The target is a thioredoxin family protein from Demequina.

Target sequence: MAPRVSLLVRAGCHLCADARALVEQECATADVDWREVDVDAHERLAERFGDEVPVVIVDQQVVGFWRIDPARLRAALQAGPGSVHA

Starting antibody Fv, with the heavy chain (HC) and light chain (LC) each numbered sequentially: VH: EVQLVESGGGLVQPGGSLRLSCAASGFTISSYVIHWVRQAPGKGLEWVASIKSSLGVTSYADSVKGRFTISADTSKNTAYLQMNSLRAEDTAVYYCARNGRRKYDSSGYYGSPPLEYWGQGTLVTVSS VL: DIQMTQSPSSLSASVGDRVTITCRASQSIYSDLAWYQQKPGKAPKLLIYSASSLQSGVPSRFSGSRSGTDFTLTISSLQPEDFATYYCQQYAYEHLTFGQGTKVEIK

Nothing here is measured: every structure and every effect on binding is a model's prediction.

Q: Does the variant with HC K52R, HC L55N and LC A92D bind more tightly than the starting design?

A: No, it is predicted to bind far less tightly. In the parent sequence's CDR-H2, Lys52 forms a salt bridge with target Glu52 and leans on target Phe65, while Leu55 nestles against the target's Phe49, Glu52, Val62 and Phe65. LC Ala92 only grazes target Arg67. The variant cannot be placed reliably, and this result alone cannot divide the blame. All three changes are dropped.

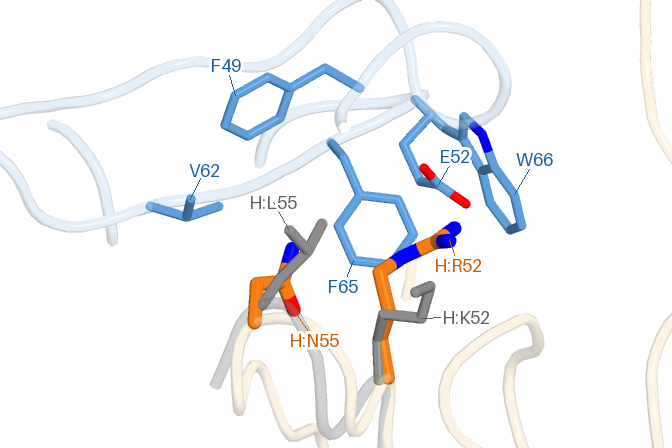
HC L55N and K52R laid onto the parent pose near target Phe49, Glu52, Val62, Phe65 and Trp66, with old side chains gray, new ones orange and target residues blue. The close-ups each come from a single predicted structure, whose polar contacts are dashed; some don't hold up in repeat predictions, and the text doesn't count them.

Q: I'm worried about what HC Y110W might do to binding. Should I be?

A: Yes, binding is predicted to worsen. Tyr110, in CDR-H3, brushes the target's Gly12, His14 and Leu15. With tryptophan no dependable pose emerges. The larger ring may fit poorly, though such light contacts explain little. Tyrosine stays.

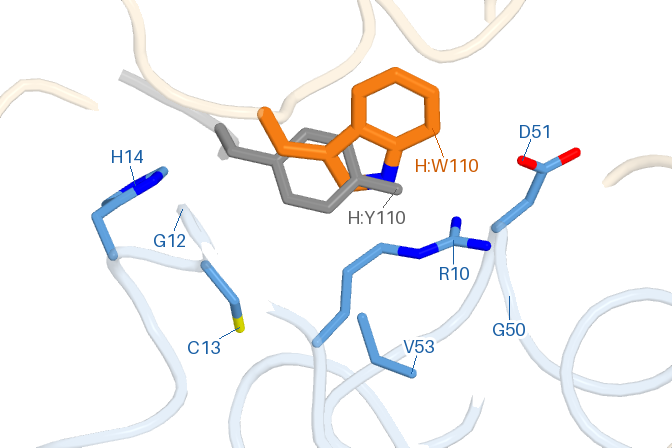
HC Y110W beside target Arg10, Gly12, Cys13, His14 and Asp51.

Q: Choose one label for HC R102K, G108N and P113L together: beneficial, detrimental or neutral.

A: Neutral, as predicted. In CDR-H3, Arg102 hydrogen-bonds to the backbone of target Asp51 and Val53 and rests on target Trp66, whereas lysine holds no lasting contact. Gly108's backbone bond to target His14 gives way to a faint touch of asparagine on target Gly12, and Leu113 meets Trp66 more lightly than proline does. A new salt bridge from HC Arg101 to Asp51 may offset these losses. The parent sequence stands.

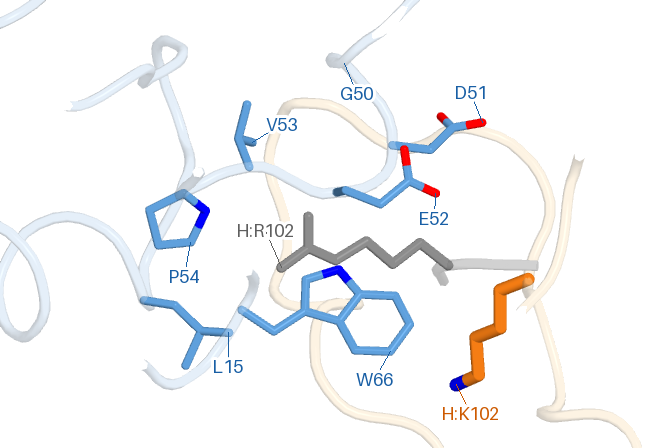
HC R102K near target Asp51, Glu52, Val53 and Trp66.

Q: Is HC K52R by itself likely to gain or lose affinity?

A: It is likely to lose a great deal. Arginine keeps the positive charge that pairs with target Glu52, yet the model finds no convincing complex. Its longer, flat-ended side chain may not fit where lysine lies against target Phe65. This change could account for the first variant's result unaided, and it is discarded.

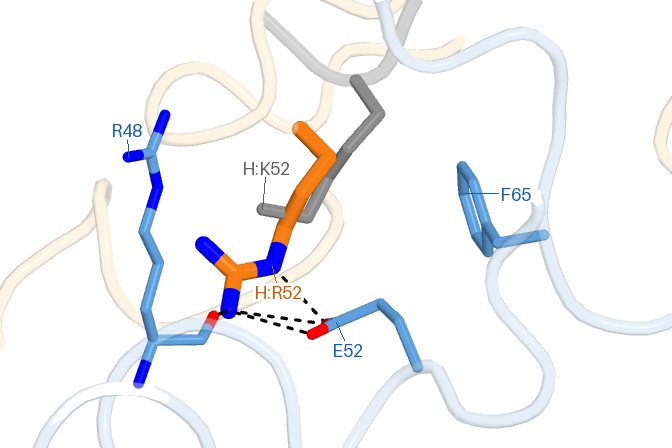
HC K52R with target Arg48, Glu52 and Phe65.

Q: Please excuse the basic question, but what does HC P113L alone do to affinity?

A: It leaves predicted affinity about the same. Leucine, also nonpolar, takes over proline's packing against target Trp66. Nearby contacts reshuffle: HC Arg102 loses its bond to target Val53 and HC Ser112 leaves Trp66, while Arg102 settles against target Asp51 and HC Tyr109 against target Arg10 and Gly12. With no net gain, proline remains.

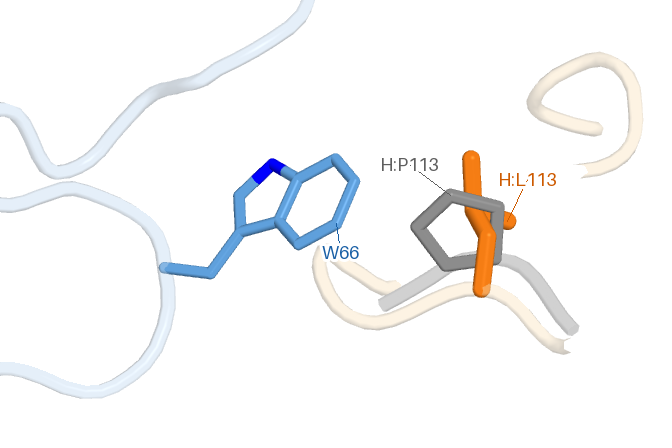
HC P113L next to target Trp66.

Q: Does the HC L55R variant bind more tightly than the parent sequence?

A: No, far less tightly in the model, which cannot settle on a pose. Leu55 covers a largely hydrophobic patch where the target's helical Phe49 meets Val62 and Phe65 on a strand. Burying a charge there is probably costly, even with target Glu52 close by. Leucine is kept.

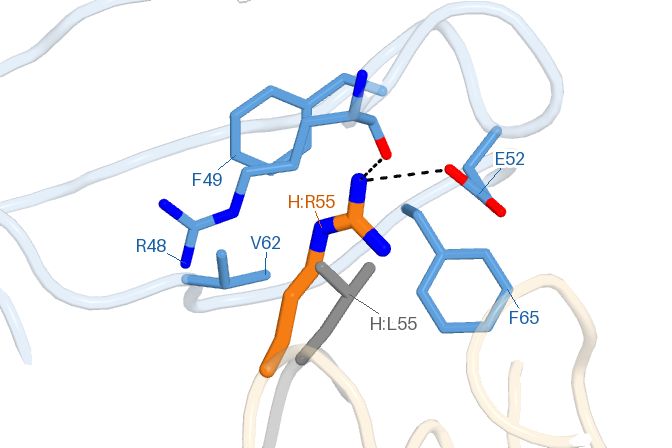
HC L55R among target Arg48, Phe49, Glu52, Val62 and Phe65.

Q: I'm uneasy about HC K52I. Should I be?

A: Yes, binding is predicted to worsen sharply, and the placement becomes uncertain. Isoleucine might suit target Phe65, but it cannot form lysine's salt bridge to target Glu52. Since arginine also fares badly, the site seems to need both the charge and lysine's slim shape. Lys52 stays.

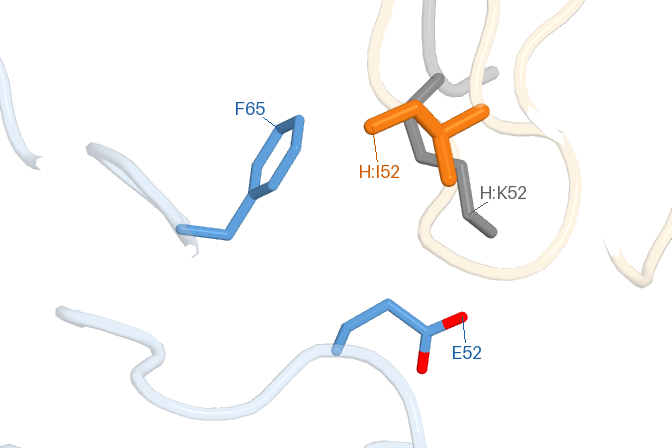
HC K52I with target Glu52 and Phe65.

Q: Which label fits HC S31Y: beneficial, detrimental or neutral?

A: Detrimental, according to the prediction. Ser31, in CDR-H1, just skims target Glu52, and the tyrosine variant has no trustworthy pose. A bulky ring may crowd this edge of the interface, but the contacts do not establish a cause. Serine is retained.

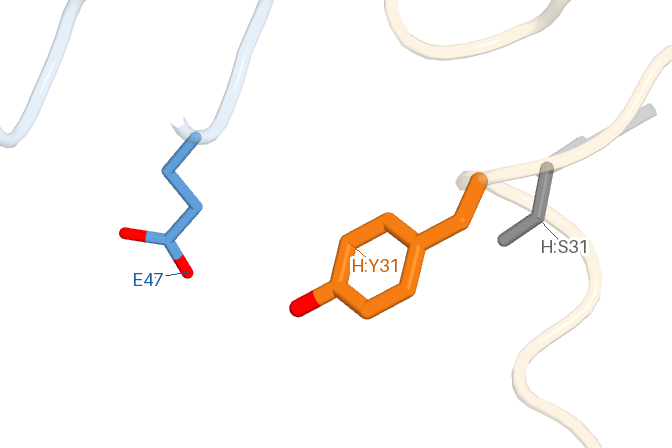
HC S31Y near target Glu47.

Q: Is the variant with HC L55A, Y110L and G111R likely to gain or lose affinity?

A: It is likely to lose heavily, and it cannot be docked with confidence. Alanine is too short to cover the target's Phe49, Val62 and Phe65 as Leu55 does. In CDR-H3, Tyr110 loses the ring that brushes target His14, and Gly111, which grazes target Leu15, acquires a long charged side chain. Any of these could contribute, and none is adopted.

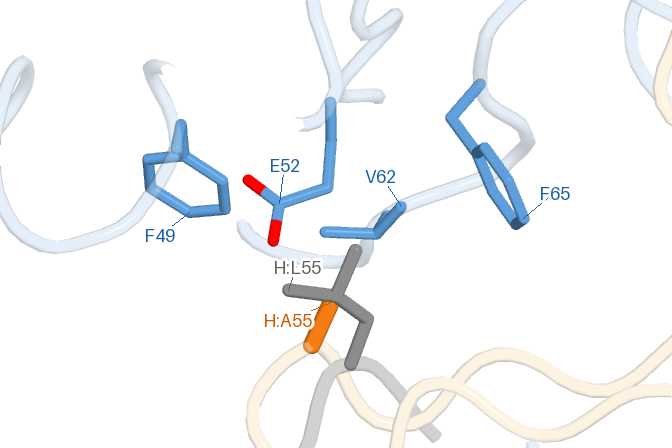
HC L55A facing target Phe49, Glu52, Val62 and Phe65.

Q: What do HC N99R, HC R101K and LC E94M together do to affinity?

A: They raise predicted affinity. In CDR-H3, Arg99 lies against target Trp66, which asparagine hardly reaches, and Lys101 lightly touches target Asp51, where arginine has no stable contact. In CDR-L3, Glu94 has a salt bridge to target Arg72 but sits near the like charge of target Asp69. Methionine gives up both and packs against the target's Phe65 and Trp66. Better coverage of those rings and less repulsion plausibly help, though no single change can take the credit. This variant becomes the parent sequence.

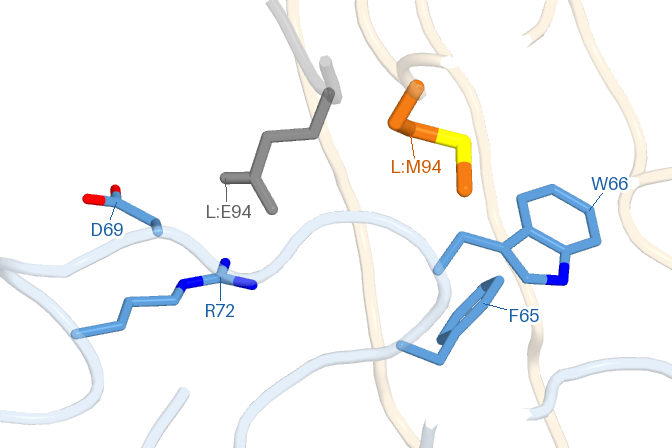
LC E94M with target Phe65, Trp66, Asp69 and Arg72.

Q: Does the HC G111Q variant bind more tightly than this new parent sequence?

A: No, it is expected to bind less tightly. Gly111 now skims target His14, while glutamine finds no consistent partner. HC Tyr110 gains packing on target Leu15, but HC Val33, Ser112 and Pro113 all lose theirs on target Trp66. Adding a side chain seems to shift the loop, so glycine stays.

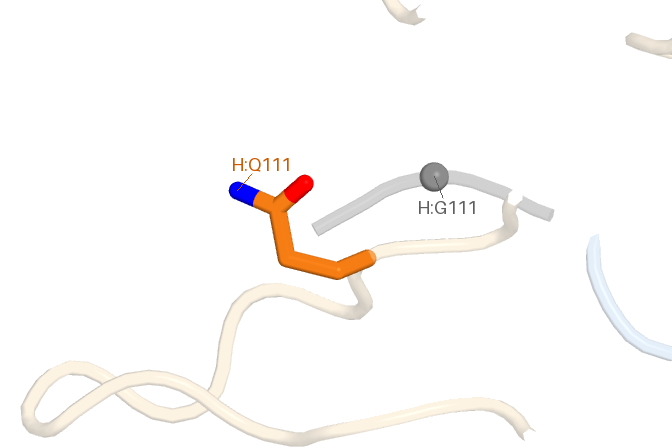
HC G111Q, with the parent binder laid onto the variant's pose and no target residue close enough to draw.

Q: I'm nervous about HC G111L. Should I be?

A: Yes, predicted binding is much worse, with no reliable pose to inspect. Glycine's slight contact with target His14 hardly explains that. Since polar and nonpolar replacements both do poorly, the loop probably depends on glycine's small size or backbone freedom. The change is dropped.

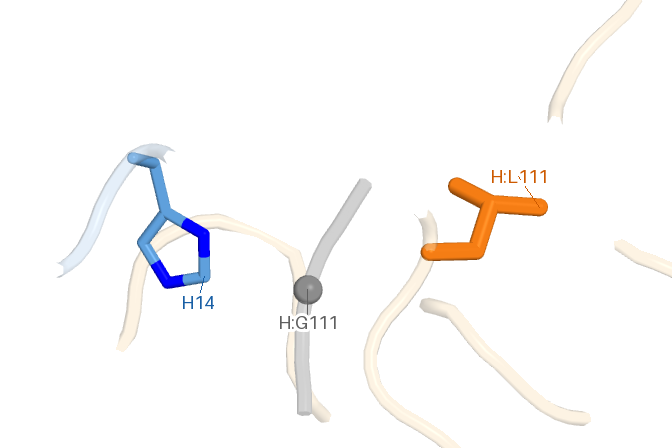
HC G111L laid onto the parent pose near target His14.

Q: Choose one label for HC P113W: beneficial, detrimental or neutral.

A: Strongly detrimental in the model, which no longer positions the antibody with any certainty. Pro113 sits against target Trp66. Leucine is tolerated here in the starting design, so the trouble is more likely tryptophan's bulk than the loss of proline's rigidity. Proline remains.

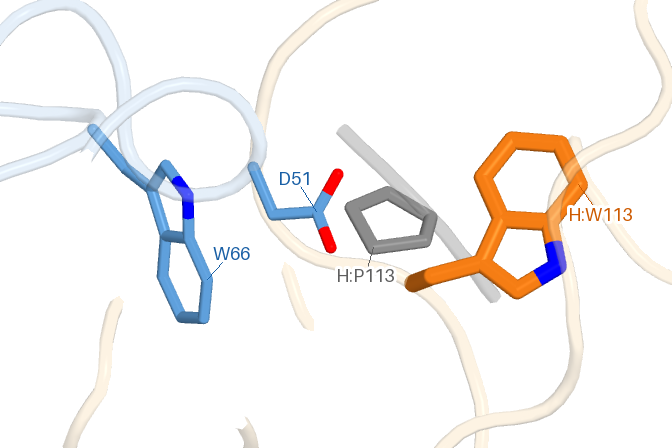
HC P113W near target Asp51 and Trp66.

Q: Is the HC S112G variant likely to gain or lose affinity?

A: It is likely to gain substantially. Ser112 packs against target Trp66, which glycine only brushes. Elsewhere in CDR-H3, however, Ser107 gains hydrogen bonds to target His14, including a backbone bond, and Tyr109 comes to rest on target Arg10. Glycine may free the loop to lie better along the target. This variant is the new parent sequence.

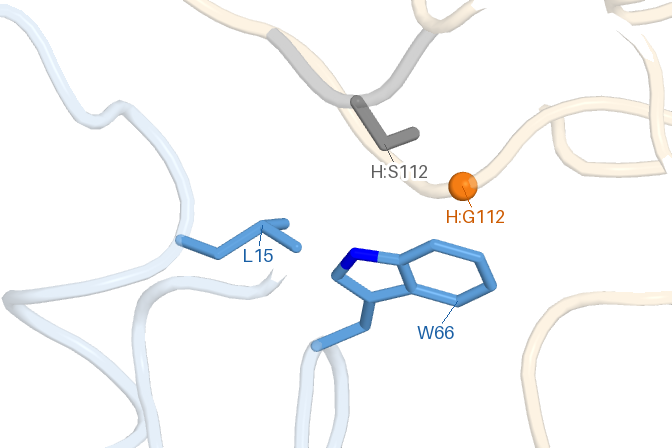
HC S112G with target Leu15 and Trp66.

Q: Forgive the simple question, but what does HC R102G do to affinity?

A: It greatly reduces predicted affinity and leaves the pose unresolved. Glycine has no side chain to replace Arg102's hydrogen bonds to the backbone of target Asp51 and Val53. Lysine is tolerated in an earlier combination, but it preserves length and charge, and Arg101 may compensate there. Arg102 is kept.

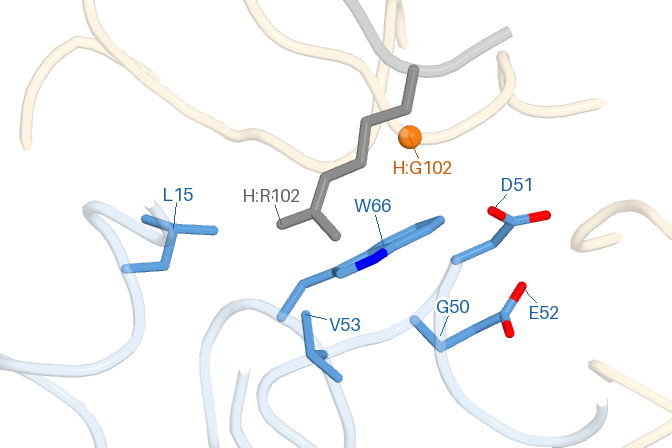
HC R102G near target Asp51, Glu52, Val53 and Trp66.

Q: Does the HC G108R variant bind more tightly than the parent sequence?

A: No, less tightly by prediction. Arginine, like glycine, merely grazes the target's Gly12 and His14. Its neighbor HC Ser107 loses its bonds to His14, and HC Ser59 loses one to target Arg72, although HC Leu55 gains packing on target Val62. Asparagine passes here within an earlier neutral combination, so arginine's length or charge may be what disturbs the loop. Glycine stays.

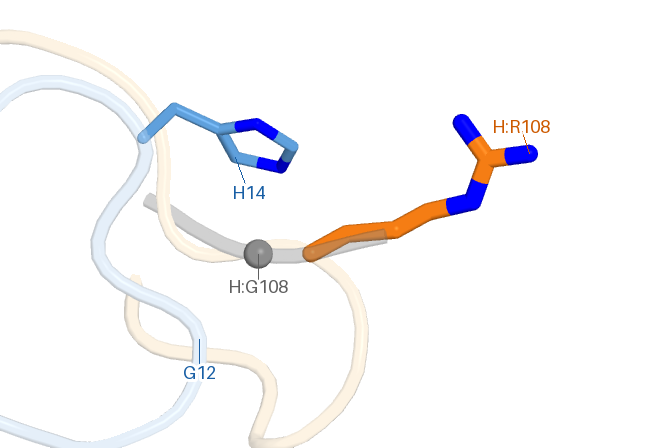
HC G108R beside target Gly12 and His14.

Q: I'm worried about what LC Y93W might do to binding. Should I be?

A: No, it is predicted to enhance it. Tyr93, in CDR-L3, packs against target Arg67, and tryptophan does the same. The contacts alone do not explain the gain, but a broader ring may offer a better face for arginine's flat, positive end. The change is carried forward.

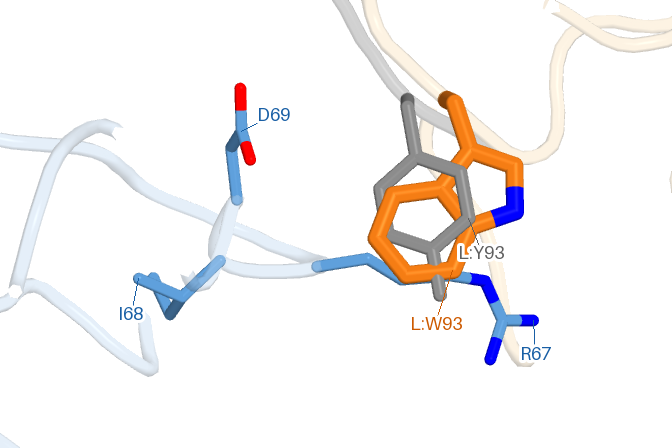
LC Y93W with target Arg67, Ile68 and Asp69.

The best design carries HC N99R, R101K and S112G with LC Y93W and E94M. It is predicted to bind far better than the starting design, with a confidently modelled interface.

Final sequence: VH: EVQLVESGGGLVQPGGSLRLSCAASGFTISSYVIHWVRQAPGKGLEWVASIKSSLGVTSYADSVKGRFTISADTSKNTAYLQMNSLRAEDTAVYYCARRGKRKYDSSGYYGGPPLEYWGQGTLVTVSS VL: DIQMTQSPSSLSASVGDRVTITCRASQSIYSDLAWYQQKPGKAPKLLIYSASSLQSGVPSRFSGSRSGTDFTLTISSLQPEDFATYYCQQYAWMHLTFGQGTKVEIK

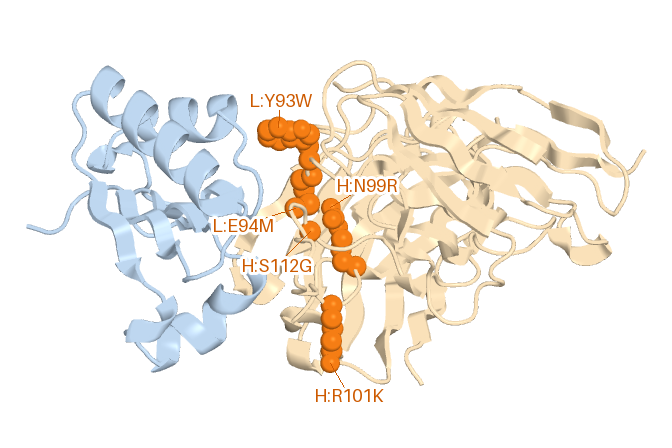
The whole final complex, with the target pale blue, the binder pale orange and side chains that differ from the start as orange spheres.

Q: What does this target want from a binder?

A: The predictions favor nonpolar packing around the target's Phe65 and Trp66, supplied by HC Val33, Val57 and Pro113 and LC Met94, with HC Arg99 also lying on Trp66. Beside them, they favor leucine at HC 55 against target Phe49, and specifically lysine at HC 52 for target Glu52.

Polar contacts surround this core. HC Arg102 bonds to the backbone of target Asp51 and Val53, and HC Thr58 and Ser59 bond to target Arg72. Target Arg67 is met by an acid, LC Asp32, and by aromatic rings, LC Tyr30 and Trp93.

In CDR-H3, the predictions favor glycine at 111 and 112, a small residue at 108, and tyrosine over tryptophan at 110, near target His14. They argue against placing a charge at HC 55, stripping the side chain from HC 102, or adding large rings at HC 31 and 113.